The target was the nitrous oxide reductase accessory protein NosL, from Nitrospirales.

Target sequence: MKIRFPGSVLLLSFLVFACTEERPYKPLPAELTRDHACSVCGMIIVDFPGAKGQIHYKNGKIDRFCSTLDLFVFYNQPDRPANIAAIFVNDMGKADPNHLHTYWTDAQKAFYVYGGDVMGPMGEALVPFSEKEAAGRYIKEHGGRIVSFGEVTMEMLRPDVHDH

Starting minibinder sequence: SEFRKEPKQLMKEVFREVRENPGNKDALEEVAEKVREKAKEIMKKYPDPYEVVYVIRVFKNIVSFIVYLLEREEEKKKQ

Structure prediction before any mutation:
Amino acid sequence: MKIRFPGSVLLLSFLVFACTEERPYKPLPAELTRDHACSVCGMIIVDFPGAKGQIHYKNGKIDRFCSTLDLFVFYNQPDRPANIAAIFVNDMGKADPNHLHTYWTDAQKAFYVYGGDVMGPMGEALVPFSEKEAAGRYIKEHGGRIVSFGEVTMEMLRPDVHDH
Amino acid sequence: SEFRKEPKQLMKEVFREVRENPGNKDALEEVAEKVREKAKEIMKKYPDPYEVVYVIRVFKNIVSFIVYLLEREEEKKKQ
Repeated sequence: MKIRFPGSVLLLSFLVFACTEERPYKPLPAELTRDHACSVCGMIIVDFPGAKGQIHYKNGKIDRFCSTLDLFVFYNQPDRPANIAAIFVNDMGKADPNHLHTYWTDAQKAFYVYGGDVMGPMGEALVPFSEKEAAGRYIKEHGGRIVSFGEVTMEMLRPDVHDH
Repeated sequence: SEFRKEPKQLMKEVFREVRENPGNKDALEEVAEKVREKAKEIMKKYPDPYEVVYVIRVFKNIVSFIVYLLEREEEKKKQ
């Protein structure tokens, strides 16, 4: 019977496909604690507000960052390590007073609001969101424009040293 | 490399001085001036654009940390 044979094959194929998707070798975001220092500046990362970053390497090492800006400064260095497995930034569309550093998103797929009017202790020039609609709501309140991970330039990363 | 290590070493020294001078506004302001002077010295050593952006970012973070602490101390006095 044609109906029984095709249906059984489709169900079996679906189960096999689901099983193979349960074996990612991609790291998951790591929790930040007071033992973690920024790989760029050496500050205790959780002592300051704003979006945080982390880079996971294939050897299990993790670099951690006080801000999105620190992550991009590190990532854009000519001698950055080549064995990157995953990059995460906080999703600021899901942040609240009790969950400031809980929600992470793939940094390479995130939407970054550049040039808004919100200033954190670390200069929040690149505010990451997992969803474009959330970035759009942020822009309505704070200004700026959306840039992708690949659109971040060295000029965007250069702070004015005379601000202080 | 030295352009990454030198600013991090300065950050560690800043943390030590802050820890040794809790709530001392004058000490924090003196540390900020020392950081500014050290920043000028280090930026002369490392003029390459990729080095400069790294060094400036570290110094911006140090100064922002000191400003954050001064603001917290001022808020405590008002309460």

All structures and binding effects described here came from computation, and none was measured.

Engineered into the starting design, the V53I edit was predicted to leave binding about the same. The binder's Val53, in helix 3, lay against the target's Met154, Leu157 and Arg158, and the slightly larger isoleucine reached the same partners. The binder's Arg57 gained a hydrogen bond to the backbone of target Leu157, with no evident benefit. The starting design remained the incumbent, the design to beat.

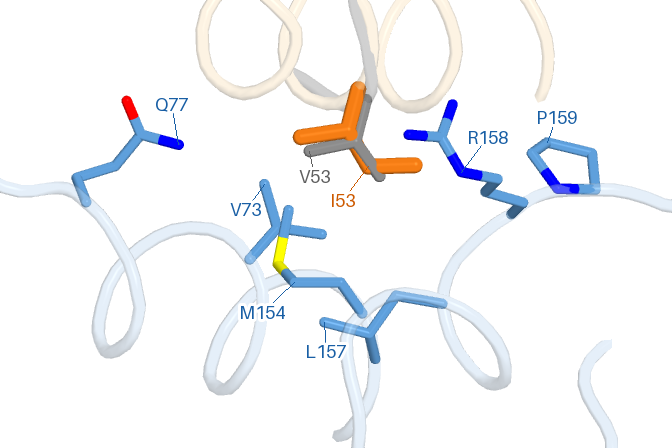
V53I is shown near target Met154, Leu157 and Arg158, with the old side chain in gray, the new one in orange and the target's residues in blue. The close-ups each come from a single predicted structure, whose polar contacts are dashed; the text follows the consensus of the predictions, so the two can differ.

The R4E candidate's modelled binding fell far short of the incumbent's. Arg4, in binder helix 1, had formed a salt bridge with target Asp79 and a hydrogen bond with target Gln77. With glutamate there, the binder could not be placed reliably on the target. Reversing the charge probably turned an attraction into a repulsion.

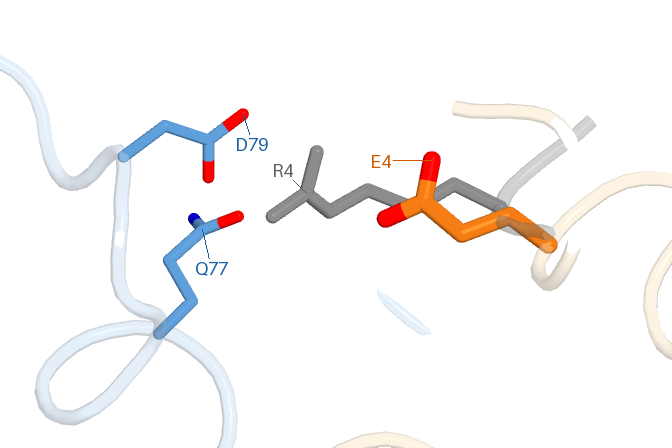
R4E is shown with target Gln77 and Asp79.

Next, N61D/S64Y/F65Y was examined, and predicted binding was enhanced. In binder helix 3, Tyr64 gave up serine's hydrogen bond to the backbone of target Pro121 but rested against both Pro121 and Met122, nonpolar side chains that suit an aromatic ring. The binder's Tyr65 kept phenylalanine's contacts with target Met43 and Phe48. Its Asp61 still touched target Cys41 and exchanged Met122 for Met43, but replaced a hydrogen bond to target Asp70 with a close approach of like charges. Binder Lys8 also lost contact with target Val40. The added ring may have outweighed these costs, though no edit was tested alone. This candidate became the incumbent.

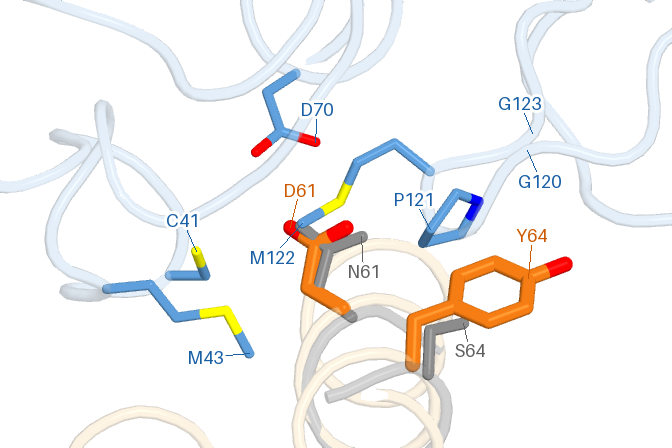
N61D and S64Y are shown among target Cys41, Met43, Asp70, Pro121 and Met122.

Seemingly, the K8R/D61E/Y64F candidate's computed affinity was far lower than the incumbent's. Binder Lys8, in helix 1, had donated a hydrogen bond to the backbone of target Ser39, while binder Asp61 sat near target Asp70 and binder Tyr64 covered target Pro121 and Met122. Each edit was chemically conservative, yet together they left no dependable model of the complex. A longer acid may have pressed closer to Asp70, but the cause could not be isolated.

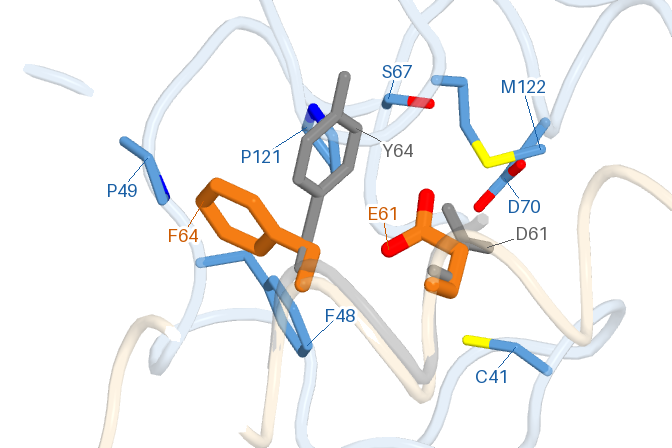
D61E and Y64F are shown with target Cys41, Phe48, Asp70, Pro121 and Met122.

With P49K/R57V/I62M, all in helix 3, the binder likely ranked below the incumbent in predicted binding. Its Arg57 had stretched along target Leu69, Asp70 and Val73, forming a salt bridge with Asp70 and a hydrogen bond to the backbone of target Met122. The short valine only grazed Met122, and the binder docked differently. Binder Pro49 and Ile62 had merely brushed target Met154 and Met43, respectively, and their replacements made no lasting contact. The lost arginine was therefore the leading suspect.

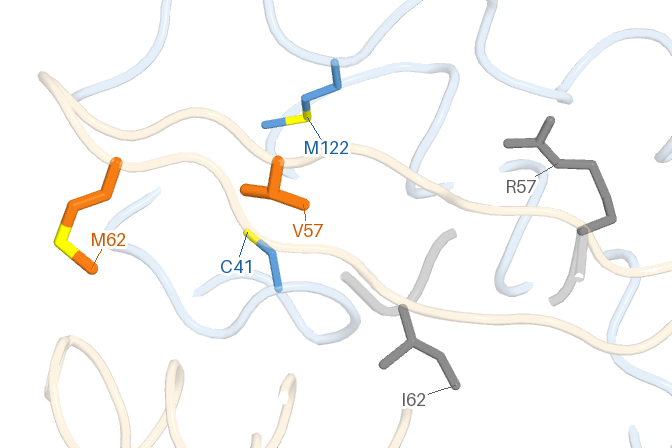
R57V and I62M are shown with target Cys41 and Met122, with the old binder laid onto the new pose.

Introduced into the incumbent, Y50I was predicted to loosen binding greatly. The binder's Tyr50, in helix 3, had nestled against target Asn76, Pro78 and Met154, with its backbone hydrogen-bonded to target Gln77. The isoleucine candidate had no convincing docked arrangement. A compact, branched side chain presumably could not cover the surface spanned by the broad ring.

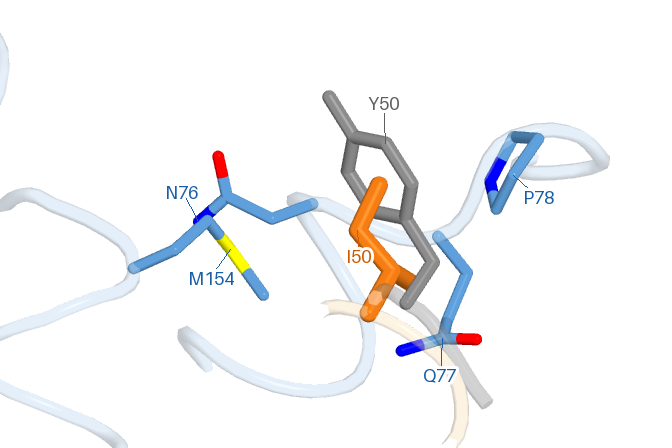
Y50I is shown with target Asn76, Gln77, Pro78 and Met154.

The Y54K candidate's computed binding underperformed the incumbent's by a wide margin. Tyr54, one turn farther along the same binder helix, had lain against target Val40, Val73 and Gln77 and hydrogen-bonded to the Val40 backbone. With lysine, the binder's placement became uncertain. Putting a charge beside two valines was probably costly, since they offer nothing to replace the water it would shed.

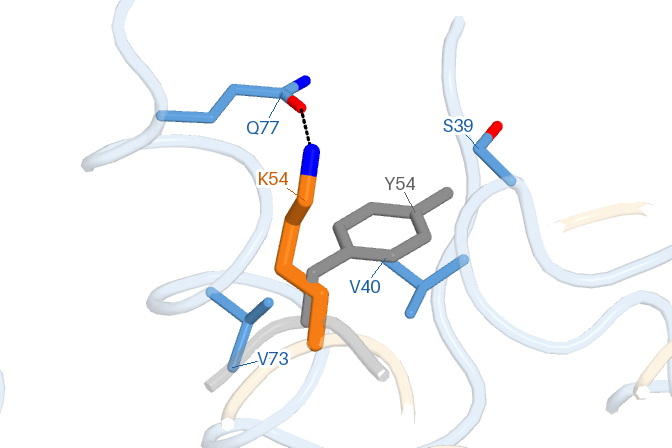
Y54K is shown with target Ser39, Val40, Val73 and Gln77.

When R4L/F15R/P49K was examined, predicted binding was sharply diminished. The binder's Leu4 kept neither of arginine's links to target Gln77 and Asp79. Its Arg15, in helix 1, still leaned on target Met43 as phenylalanine had, and its Lys49 found no stable partner. Elsewhere, binder Lys8 lost its hydrogen bond, binder Met11 left target Met43, and binder Tyr50 traded its hydrogen bond with target Gln77 for one with the backbone of target Val73. The result agreed with a role for Arg4, although the other edits may have contributed.

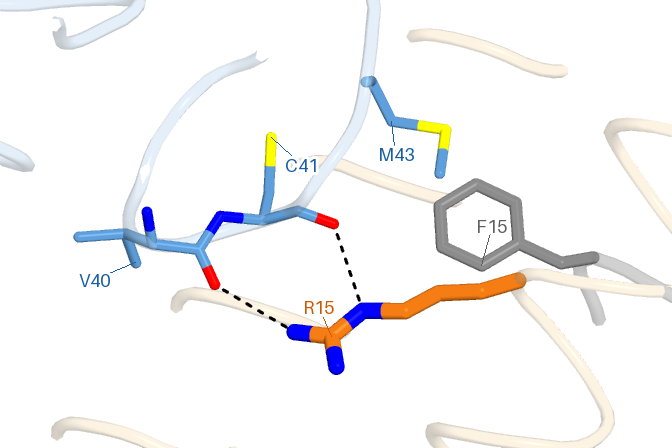
F15R is shown with target Val40, Cys41 and Met43, with the old binder laid onto the new pose.

The R57L candidate's modelled affinity appeared lower than the incumbent's. Leucine preserved the contacts with target Leu69, Asp70 and Val73, but could form neither the salt bridge to Asp70 nor the hydrogen bond to the target's Met122 backbone. Binder Lys8 also lost its bond to target Ser39. Because the packing survived, this edit suggested that arginine's charged tip supplied something that hydrocarbon alone could not.

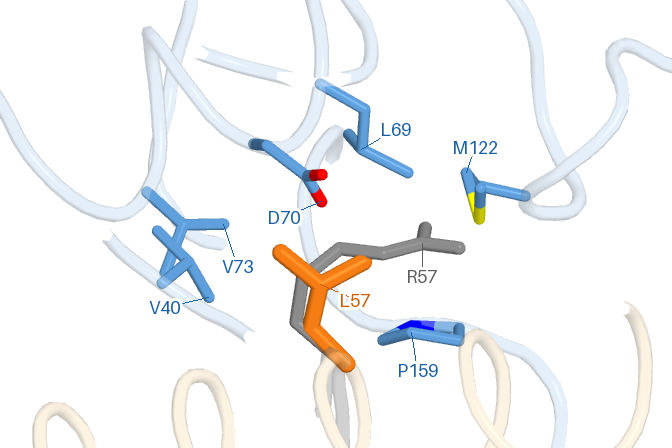
R57L is shown with target Leu69, Asp70, Val73 and Met122.

With V52K, the binder was expected to rank far below the incumbent. Its Val52, in helix 3, had only skimmed target Arg158, and lysine made no persistent contact. Yet the binder shifted, separating its Phe15 from target Met43 and its Val53 from target Val73, and breaking its Tyr50 backbone bond to target Gln77. The small local contact hardly explained so large a loss, though repulsion from Arg158 was one possibility.

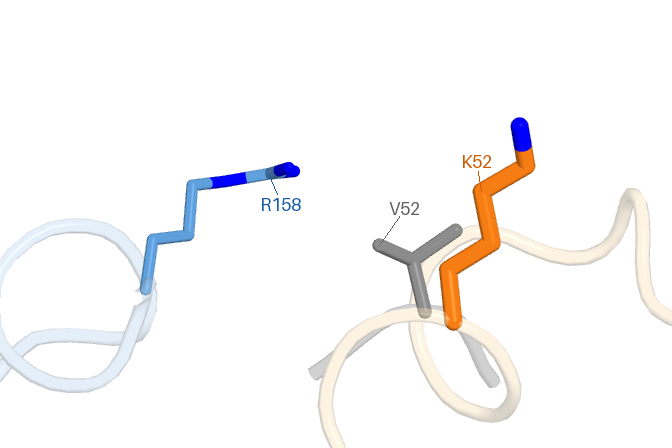
V52K is shown with target Arg158.

Built into the incumbent, F3L/R57K/I62L greatly loosened predicted binding. The binder's Phe3, in helix 1, and Ile62 had made only glancing contact with target Gln77 and Met43, respectively, whereas its Arg57 had engaged both Asp70 and Met122 on the target. No trustworthy complex emerged. Lysine kept the charge but may have lacked the reach and hydrogen-bonding geometry of arginine, though the two leucine edits could not be excluded as causes.

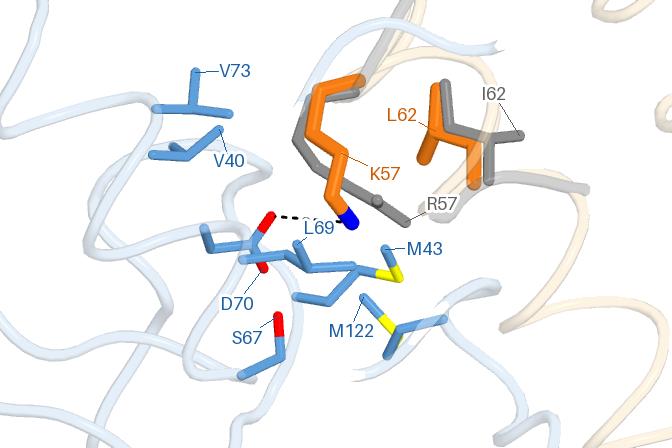
R57K and I62L are shown with target Met43, Leu69, Asp70, Val73 and Met122.

The Y68N candidate's predicted binding trailed far behind the incumbent's. Tyr68, in binder helix 3, had rested on target Phe48, and with asparagine the binder had no well-defined position. The small polar amide was probably a poor substitute for a ring against this aromatic part of the target.

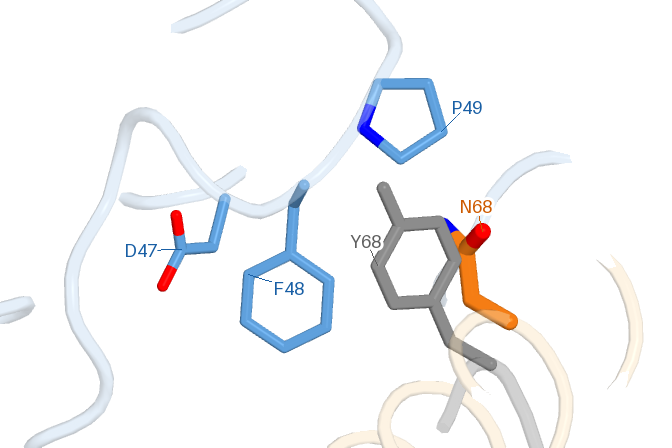
Y68N is shown with target Asp47, Phe48 and Pro49.

Then I56E was examined, and computed binding was enhanced by it. The binder's Ile56, in helix 3, had touched target Pro159, while glutamate formed a salt bridge with neighbouring target Arg158. That charge pairing was the likely source of the gain, illustrating how a nonpolar contact can be worth trading when a charged partner lies within reach. I56E was carried forward in the new incumbent.

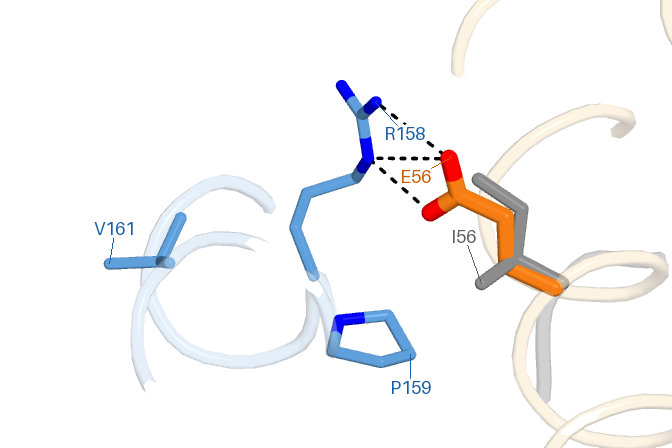
I56E is shown with target Arg158, Pro159 and Val161.

Compared with the incumbent's, the R4F/Y50L/D61F candidate's predicted affinity seemed far lower. The edits removed the binder's salt bridge to target Asp79, took away the ring lying on target Asn76, Pro78 and Met154, and put a bulky group near target Cys41 and Asp70. The complex could no longer be modelled with confidence. Earlier single edits pointed to the loss of binder Arg4 and Tyr50, leaving the effect of Phe61 unknown.

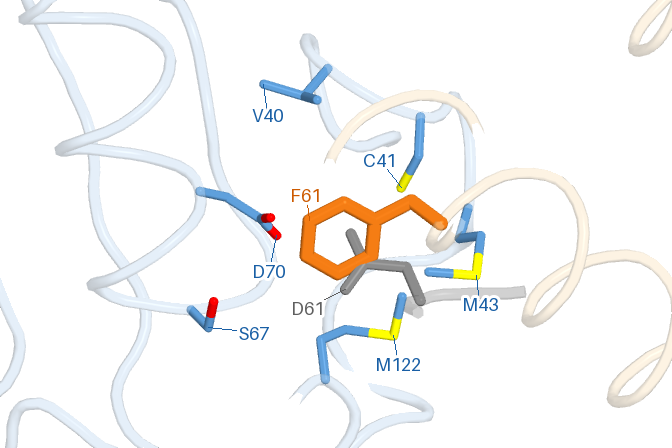
D61F is shown with target Cys41, Met43, Asp70 and Met122.

With F15N/Y54H/Y65L, the binder likely ranked above the incumbent in modelled binding. Its Asn15 only brushed target Gly42 and Met43, where phenylalanine had packed. Its His54 stayed against target Val40 but lost tyrosine's hydrogen bond and contacts with target Val73 and Gln77. Its Leu65 kept target Phe48 and released Met43. Binder Tyr50 gained packing against Gln77, but the mostly reduced contacts did not explain the improvement. Histidine, a ring that is usually uncharged, may have suited position 54 in a way that lysine had not. All three edits passed into the incumbent.

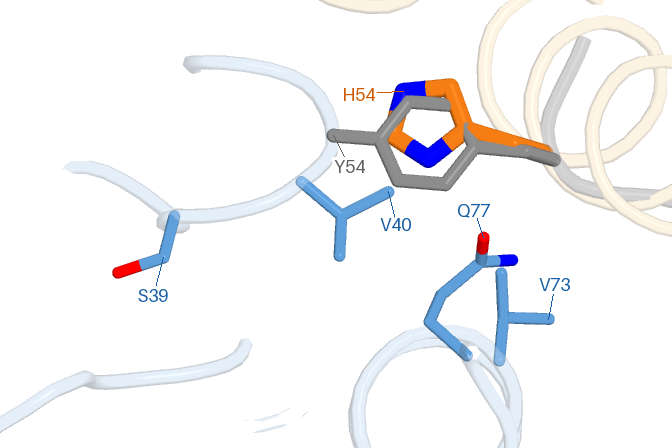
Y54H is shown with target Ser39, Val40, Val73 and Gln77.

Engineered into this incumbent, R4E was again predicted to loosen binding, plainly though less severely than in the starting design. Binder Arg4 had still paired with target Asp79, and glutamate held no consistent contact. A loss in two backgrounds strengthened the inference that a positive charge belonged here.

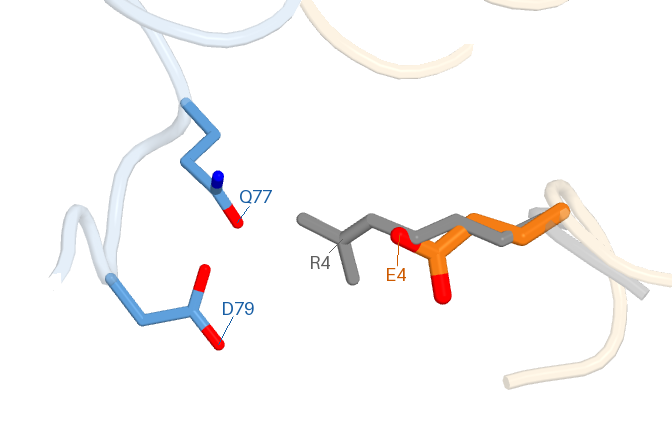
R4E is shown beside target Gln77 and Asp79.

The Y50M/V53N/R57M candidate's computed binding greatly underperformed the incumbent's. Binder Tyr50 had covered target Asn76, Gln77, Pro78 and Met154, and binder Val53 had met target Val73, Met154 and Arg158. Binder Arg57, by then without its salt bridge, had still lain along target Leu69, Asp70 and Val73 and bonded to the Met122 backbone. No reliable binding mode remained. Losing a ring, a nonpolar contact and a hydrogen-bond donor together was probably too much, though their shares could not be separated.

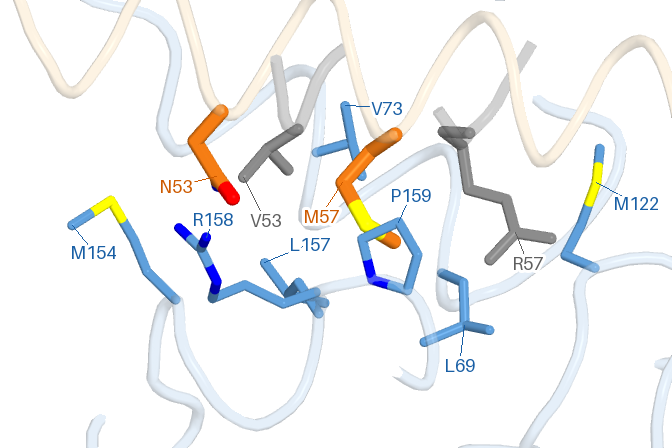
R57M and V53N are shown with target Leu69, Val73, Met122, Met154 and Arg158.

The best design overall carried F15N/Y54H/I56E/N61D/S64Y/F65L relative to the start. It was predicted to bind far better than the starting design, and its interface was modelled with confidence.

Final sequence: SEFRKEPKQLMKEVNREVRENPGNKDALEEVAEKVREKAKEIMKKYPDPYEVVHVERVFKDIVYLIVYLLEREEEKKKQ

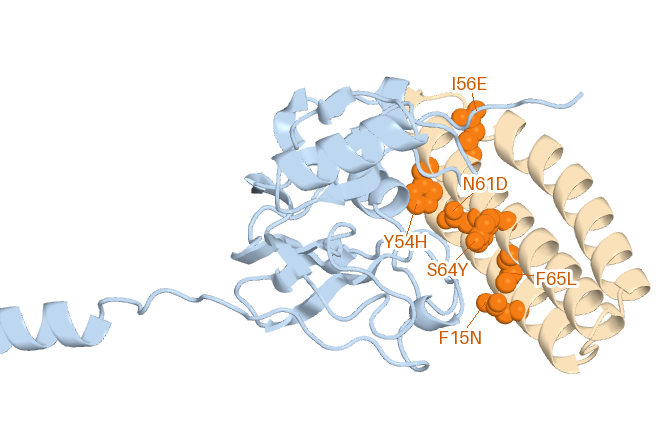
The whole final complex is shown with the target in pale blue, the binder in pale orange and the side chains that differ from the start as orange spheres.

Taken together, the predictions favored a binder whose helix 3 carried most of the interface, with aromatic rings near both ends of the contact: Tyr50 against target Asn76, Pro78 and Met154, and Tyr68 against target Phe48 and Pro49. Between them, they favored valine or isoleucine at binder position 53, glutamate at 56 to pair with target Arg158, and arginine at 57 to lie along target Asp70 and reach the Met122 backbone. On binder helix 1 they favored Arg4 opposite target Asp79, while Lys8 and Met11 remained against the target loop from Ser39 to Met43.

The binder's Tyr64, lying over target Pro121 and Met122, was favored only as part of a combination, as were its Asn15, His54, Asp61 and Leu65. Like charges remained close between binder Asp61 and target Asp70, and between binder Arg19 and target Arg34, and nothing showed those pairings to be helpful in themselves. The predictions disfavored an acid at binder position 4, lysine at 52 or 54, a nonpolar replacement for Arg57, and smaller, nonaromatic side chains at 50 or 68.